Side-chain swaps in a nanobody against a DUF4479 protein

The target is a DUF4479 domain-containing protein from Bacillales: MYVFYNNKGIGDVLLIPLKSIDHAKFTYETYNDVVKIIDNETKEVIGYNLFQASSYFSTLENGKLKLDEQLLEELQGIFKKNDVEGTLDIDLSPKFIVGHVIDIAPHENADKLRVCQVDVGTEKLQIVCGAPNVDKDQKVVVAKIGAIMPSGLEIKPSNLRGVDSFGMICSQKELGLPNAPKEKGIYVLPQDTKTGKEFAV

The starting nanobody is: QVQLQESGGGLVQSGGSLRLSCAASRNNLALIWMGWYRQAPGNQRELVASIWIAGITSYVDSVKGRFTISRDIAENTVYLQMNSLNPEDTAVYYCKGDFVGRVGLYEYWGKGTQVTVSS

Backbone model:
């Protein structure tokens, strides 16, 4: 997630888009230097503008700035100083994670499916996988619920012939990696890859 | 007052391409939504493509796959790349920007640029 600054082209305003919209029906609420932007149809907060942004940051480069945990903490402090209600409860957690296949079993109702238990560091996920090369103890790339694949596919909870699946074990092709194998199969990572680490897509 | 300046219109043969630009003057307003509209003679002005500041784009069905809207935040400019043009694309093209100041919502329109596609 990114925030945007262009003092030369726009002005001394930090642009903080939080949610995607597909229409131009919005309203606003002003809190000193902070303007809250609200989807007029859903009443959800879709973003903020921070005016006089250079007064809040010792350095502020023009361009696209990653919204990380440190910047989020700084913004929460700035919002409190400007009497903005609530906290910026933004899920910055990565959606593509290194997983460890800790258990694998045949699917009772489908010969080519396997039911995997995958450790992603913070939790264990049941994932149904149809790849021919999935095996116990592999390090893999997991797309968690809410991930958007390079194809545009959103990963949702699913039920595959009576068995629930709460993620996807990805192939190199599905991750959009260069030189992906033509053969069907998941991407198997080196054994020393740290479980729970973000996989950059 | 924001000034929106369109450029890139003109005459092109069917199957050809044009790139429209819409530059916004510096204004201390936050641009949140920009759209390209077109108006053929005798018709109402219609939205063709739009872009939200987060980069989400939207297109009317008749231009999907042929037109691409994009934004250069550094230049405060929005573009419309128009490929595979046909005579039905002939119109005056307008940019519109929706801006949020510290107080107030502001809507500004460009003056338009003519696009003519010959058969």
């Amino acid at each position: 997630m990114y925030v945007f600054y262009n003092n030369k082209g726009i002005g001394d305003v930090l642009l903080i888009p939080l949610k995607s919209i597909d229409h131009a029906k919005f309203t606003y609420e002003t809190y000193n230097d902070v303007v809250k932007i609200i989807d007029n149809e859903t009443k959800e907060v879709i973003g903020y503008n921070l005016f006089q942004a250079s007064s809040y940051f010792s350095t502020l480069e023009n361009g696209k700035l990653k919204l990380d945990e440190q910047l989020l903490e700084e913004l929460q402090g700035i919002f409190k100083k400007n009497d903005v209600e609530g906290t910026l409860d933004i899920d910055l957690s990565p959606k593509f994670i290194v997983g460890h296949v800790i258990d694998i079993a045949p699917h009772e109702n489908a010969d080519k499916l396997r039911v995997c238990q995958v450790d992603v560091g913070t939790e264990k996920l049941q994932i149904v996988c149809g790849a021919p090369n999935v095996d116990k103890d592999q390090k893999v790339v997991v797309a968690k619920i809410g991930a958007i694949m390079p194809s545009g596919l959103e990963i949702k909870p699913s039920n595959l012939r009576g068995v629930d699946s709460f993620g996807m074990i990805c192939s190199q092709k599905e991750l959009g990696l260069p030189n992906a194998p033509k053969e069907k199969g998941i991407y198997v990572l080196p054994q020393d890859t740290k479980t729970g680490k973000e996989f950059a897509v | 007052q924001v000034q929106l300046q369109e450029s890139g219109g003109g005459l092109v043969q069917s199957g050809g391409s044009l790139r429209l630009s819409c530059a916004a003057s510096r204004n201390n307003l936050a641009l949140i939504w920009m759209g390209w509209y077109r108006q053929a003679p005798g018709n109402q002005r219609e939205l063709v493509a739009s872009i939200w500041i987060a980069g989400i784009t939207s297109y009317v069905d008749s231009v999907k796959g042929r037109f691409t809207i994009s934004r250069d935040i550094a230049e405060n400019t929005v573009y419309l790349q128009m490929n595979s043009l046909n005579p039905e694309d002939t119109a005056v093209y307008y940019c519109k920007g929706d801006f949020v100041g510290r107080v107030g919502l502001y809507e500004y329109w460009g003056k338009g640029t003519q696009v003519t596609v010959s058969s």

The site spans target strands bearing hydrophobic F4, L15, P17, F26, Y28, I37 and F51, along with loops carrying polar residues such as S20 and D33. Numbering runs sequentially along each chain, without an antibody scheme. All structures and outcomes here are computed predictions, untested by experiment. Each trial alters the best design so far, called the parent.

Trial 1. Q: The binder's L105, in CDR3, lies against target F26 and Y28. What does L105Q do?
A: It ranks better and becomes the parent. Glutamine keeps both ring contacts and adds a hydrogen bond to the F26 backbone. That bond, which a leucine side chain cannot make, probably explains the gain.

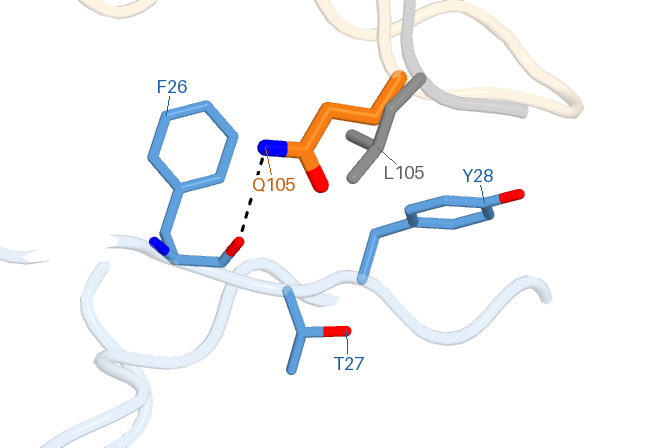
L105Q is shown with the old side chain gray, the new one orange, and target F26, T27 and Y28 blue. These views use one predicted model apiece and draw its polar contacts as dashes; the text counts only contacts that most of the models share.

Trial 2. Q: Binder S50 in CDR2 has no steady target contact, and V103 in CDR3 only grazes target Y28 and T30. How do S50L and V103Y fare together?
A: The pair ranks worse, so the parent stays. Neither larger side chain finds a lasting partner. Binder W33 gains target A24, but binder R26 loses target N7, G9 and I10. Either swap could be responsible.

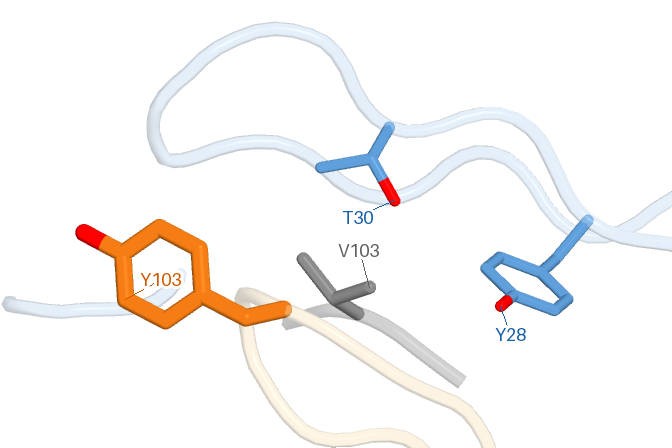
V103Y is shown near target Y28 and T30.

Trial 3. Q: In CDR2, binder I56 touches target S20, I148 and E154. What comes of I56F?
A: The ranking hardly moves, and the parent is kept. The ring retains only S20, while binder W33 picks up target A24. Extra bulk here brings no evident benefit by itself.

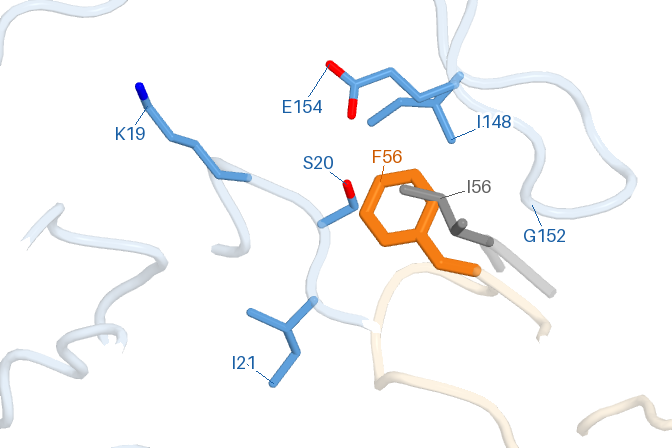
I56F is shown among target residues including S20, I148 and E154.

Trial 4. Q: Binder A30 in CDR1 touches target N49. In CDR2, W52 meets target S20 and I21, and I56 meets S20, I148 and E154. In CDR3, D98 lies on target F26. What happens with A30V, W52F, I56F and D98I?
A: This design ranks better, and all four swaps carry forward. V30 reaches target V13, L15 and F51, while F52 settles against P17, I21, I37 and I46. F56 spans P17 through S20 plus I148 and E154, and I98 covers A24 and F26. Binder W33 gains contacts, including a hydrogen bond to the target H23 backbone, while binder R26 loses target N7 and G9. A closer hydrophobic fit is the likely reason, though no single swap can be credited. F56 touches much more than in trial 3, perhaps because the smaller F52 leaves it room.

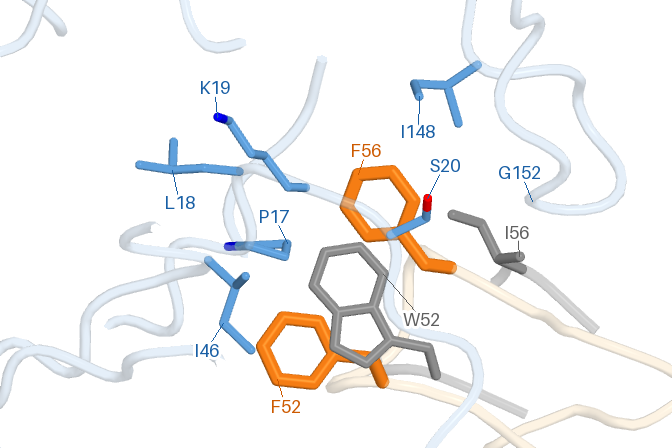
I56F and W52F are shown with target residues including P17, S20, I46 and I148.

Trial 5. Q: Binder R102 in CDR3 forms a salt bridge with target D33, hydrogen-bonds to T30 and N32, and leans on F51. Where does R102W land?
A: It ranks far worse and is dropped. Tryptophan touches target F51 and Q52, but the salt bridge and both hydrogen bonds disappear. An aromatic surface apparently cannot replace this polar network.

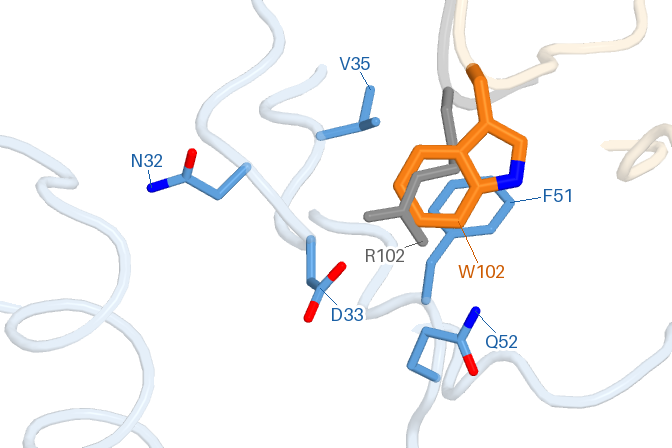
R102W is shown beside target N32, D33, V35, F51 and Q52.

Trial 6. Q: Binder I32 in CDR1 contacts target F26 and I37, and I53 in CDR2 contacts target L15 and P17. What follows from I32V with I53S?
A: The result ranks better, giving a new parent. V32 keeps both partners, S53 keeps only P17, and binder R102 loses its hydrogen bond to target N32. The contacts do not explain the gain, although smaller side chains might ease crowding.

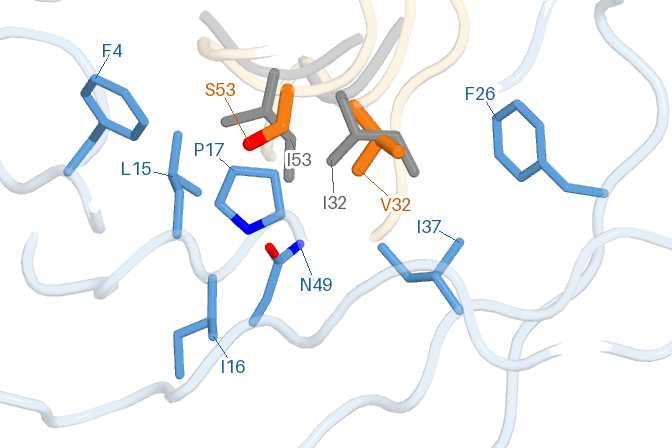
I32V and I53S are shown with target residues including L15, P17, F26 and I37.

Trial 7. Q: Binder R26 in CDR1 now has no stable partner, while F56 covers target P17 through S20, I148 and E154. What do R26K and F56M do?
A: They rank about level with the parent, which stays. K26 is likewise unengaged, and M56 holds everything except E154. A flexible hydrophobic chain seems able to stand in for the ring.

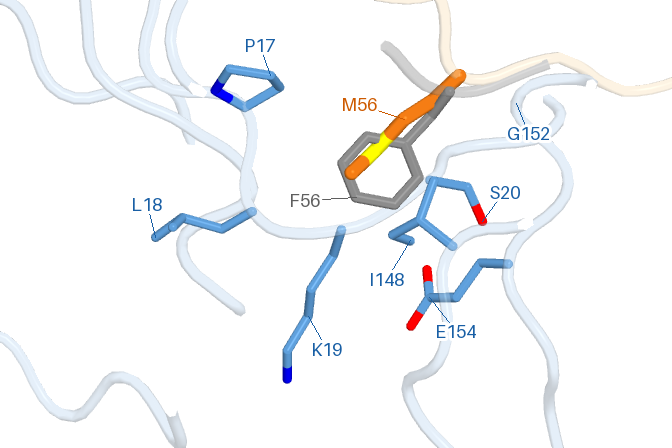
F56M is shown against target P17 through S20, I148, G152 and E154.

Trial 8. Q: In CDR2, binder T57 hydrogen-bonds to the target S151 backbone and pairs backbone to backbone with G152. How does T57A fare?
A: There is no real change in rank, and threonine remains. Alanine preserves the G152 pairing, and binder Y59 now bonds to the S151 backbone, possibly making up for the missing hydroxyl.

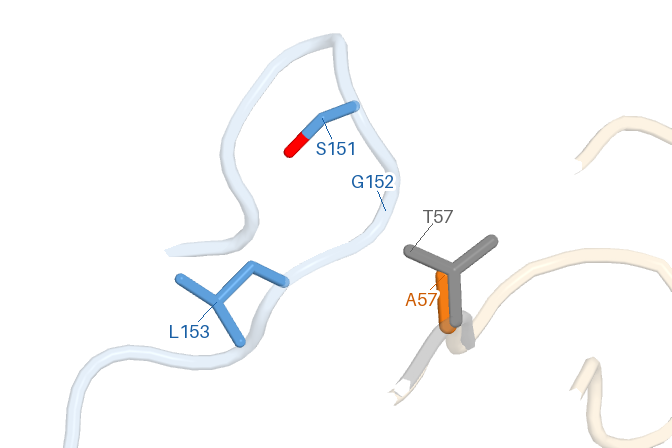
T57A is shown beside target S151, G152 and L153.

Trial 9. Q: In CDR1, binder V30 touches target V13 and F51. Binder W33 rests on target H23, A24 and F26 and bonds to the H23 backbone. What about V30L with W33Q?
A: The variant ranks far worse and is discarded. It cannot be placed reliably on the target, so its contacts are unknown. Leucine may crowd its site, glutamine may forfeit the broad packing of tryptophan, or both.

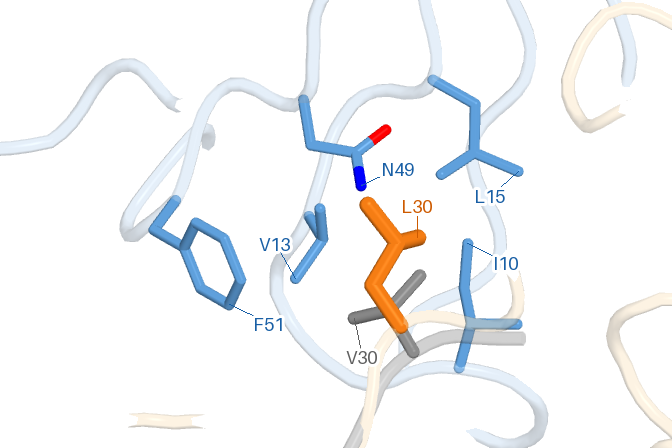
V30L is laid onto the parent's pose, near target I10, V13, L15, N49 and F51.

Trial 10. Q: With binder V30 still against target V13 and F51, what does V30T do?
A: It ranks much the same, and valine is kept. Threonine only brushes target V13, L15, N49 and F51. Its similar branched shape may be why the added polarity is tolerated.

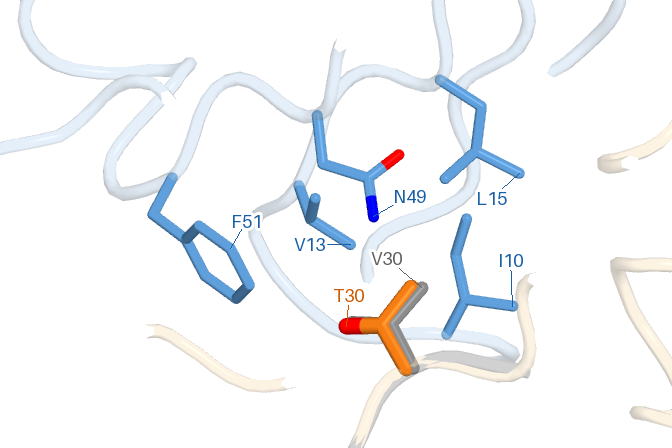
V30T is shown with target I10, V13, L15, N49 and F51.

Trial 11. Q: Binder S50 now just skims target I21. What does S50L do alone?
A: It ranks worse, leaving the parent in place. Leucine makes no steady contact, and the binder shifts. Its R26 gains target N7 and K8, but V30 loses F51, V32 loses I37, and W33 loses its bond to H23. Bulk here seems to disturb the fit indirectly, which may also bear on trial 2.

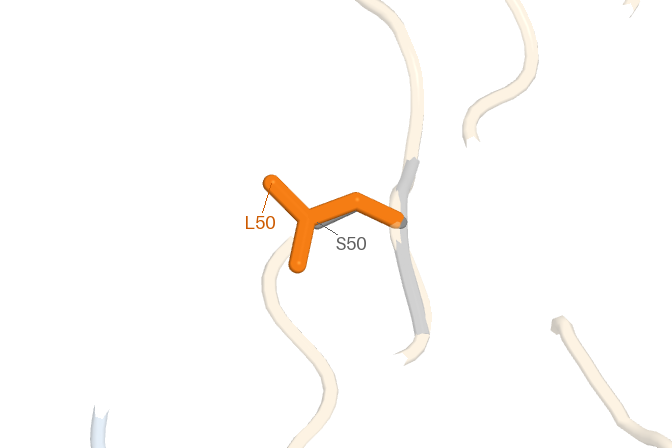
S50L is shown with the parent laid onto the new pose and no target residue near enough to draw.

Trial 12. Q: Binder S53 touches target P17, and T57 bonds to target S151 and G152. Where do S53V and T57D lead?
A: To about the same rank, so neither is adopted. V53 adds target F4 and L15, whereas D57 loses steady contact and binder F56 loses target E154. Gains and losses may cancel, or both may matter little.

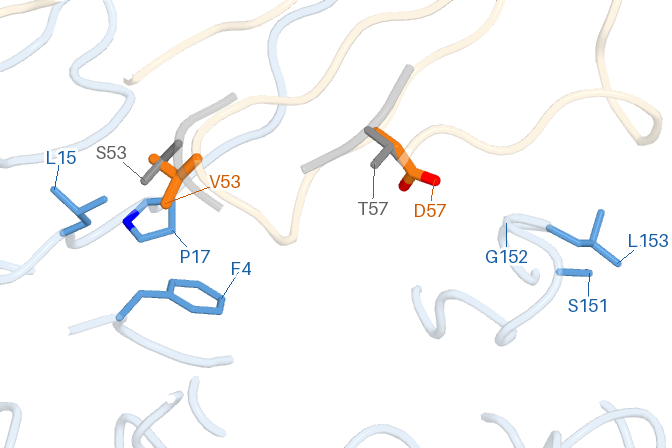
S53V and T57D are shown with target F4, L15, P17 and S151 through L153.

Trial 13. Q: Binder F52 contacts target P17, I21, I37, I46 and G47, and F56 covers P17 through S20, I148 and E154. Binder I98 meets target A24 and F26, and R102 engages T30, D33 and F51. What is the effect of F52L, F56M, I98V and R102T?
A: The combination ranks far worse, and the parent stands. No trustworthy arrangement of the complex emerges. Losing the arginine's charge is a plausible cause given trial 5, but trimming the hydrophobic side chains could also contribute.

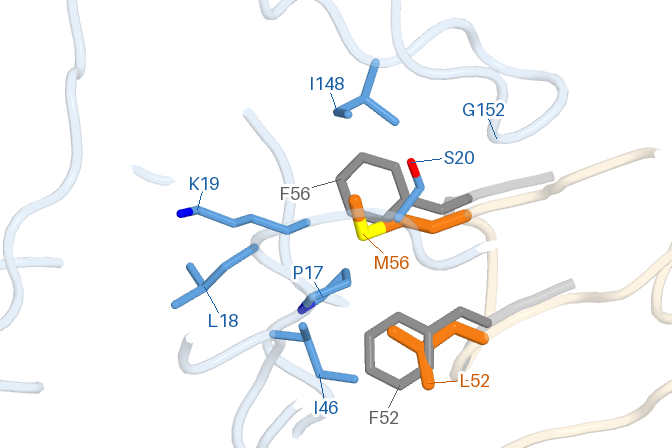
F56M and F52L are shown with target residues including P17, S20, I46 and I148.

Trial 14. Q: Binder G55 in CDR2 makes only glancing contact with target F4, P17 and G152. How does G55V compare?
A: It ranks better and takes over as parent. Valine sits against F4 and P17, and binder R102 regains its bond to the target N32 backbone. The side chain probably fills hydrophobic space that glycine leaves empty.

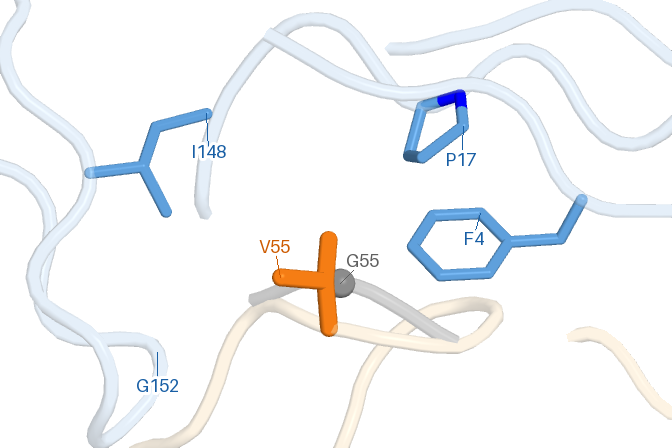
G55V is shown with target F4, P17, I148 and G152.

Trial 15. Q: In CDR2, binder S53 touches target P17, and S58 touches target D22. What do S53M and S58N bring?
A: The rank is essentially unchanged, so the parent remains. M53 extends to target L15, I16 and I37, and N58 adds a hydrogen bond to the I21 backbone. Binder V100 also bonds to target N49. Why these extra contacts bring no gain is unclear.

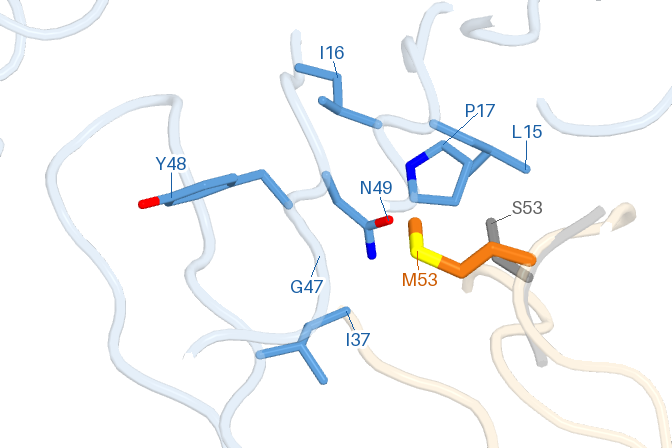
S53M is shown among target residues including L15, I16, P17 and I37.

The best design overall comes from trial 14 and carries A30V, I32V, W52F, I53S, G55V, I56F, D98I and L105Q. It ranks far better than the start, with a confidently predicted interface.

Its sequence is: QVQLQESGGGLVQSGGSLRLSCAASRNNLVLVWMGWYRQAPGNQRELVASIFSAVFTSYVDSVKGRFTISRDIAENTVYLQMNSLNPEDTAVYYCKGIFVGRVGQYEYWGKGTQVTVSS

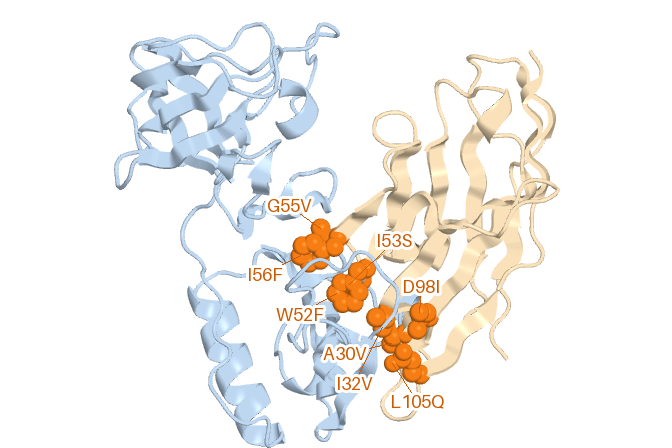
The whole final complex shows the target in pale blue, the binder in pale orange, and side chains changed from the start as orange spheres.

What does this target want from a binder? The predictions favor hydrophobic cover for its strands: binder F52 on target I21, I37 and I46, V55 on F4 and P17, and V32, W33 and I98 around F26. Several of these residues are judged only in combination. Binder position 56 accepts phenylalanine or methionine, and position 30 a small branched residue.

In CDR3, the predictions favor polar anchors, with R102 paired to target D33 and Q105 bonded to the target F26 backbone. They argue against removing R102, placing leucine at binder position 50, or combining V30L with W33Q. Serine suffices at binder position 53, where larger side chains add contacts without an evident gain in rank.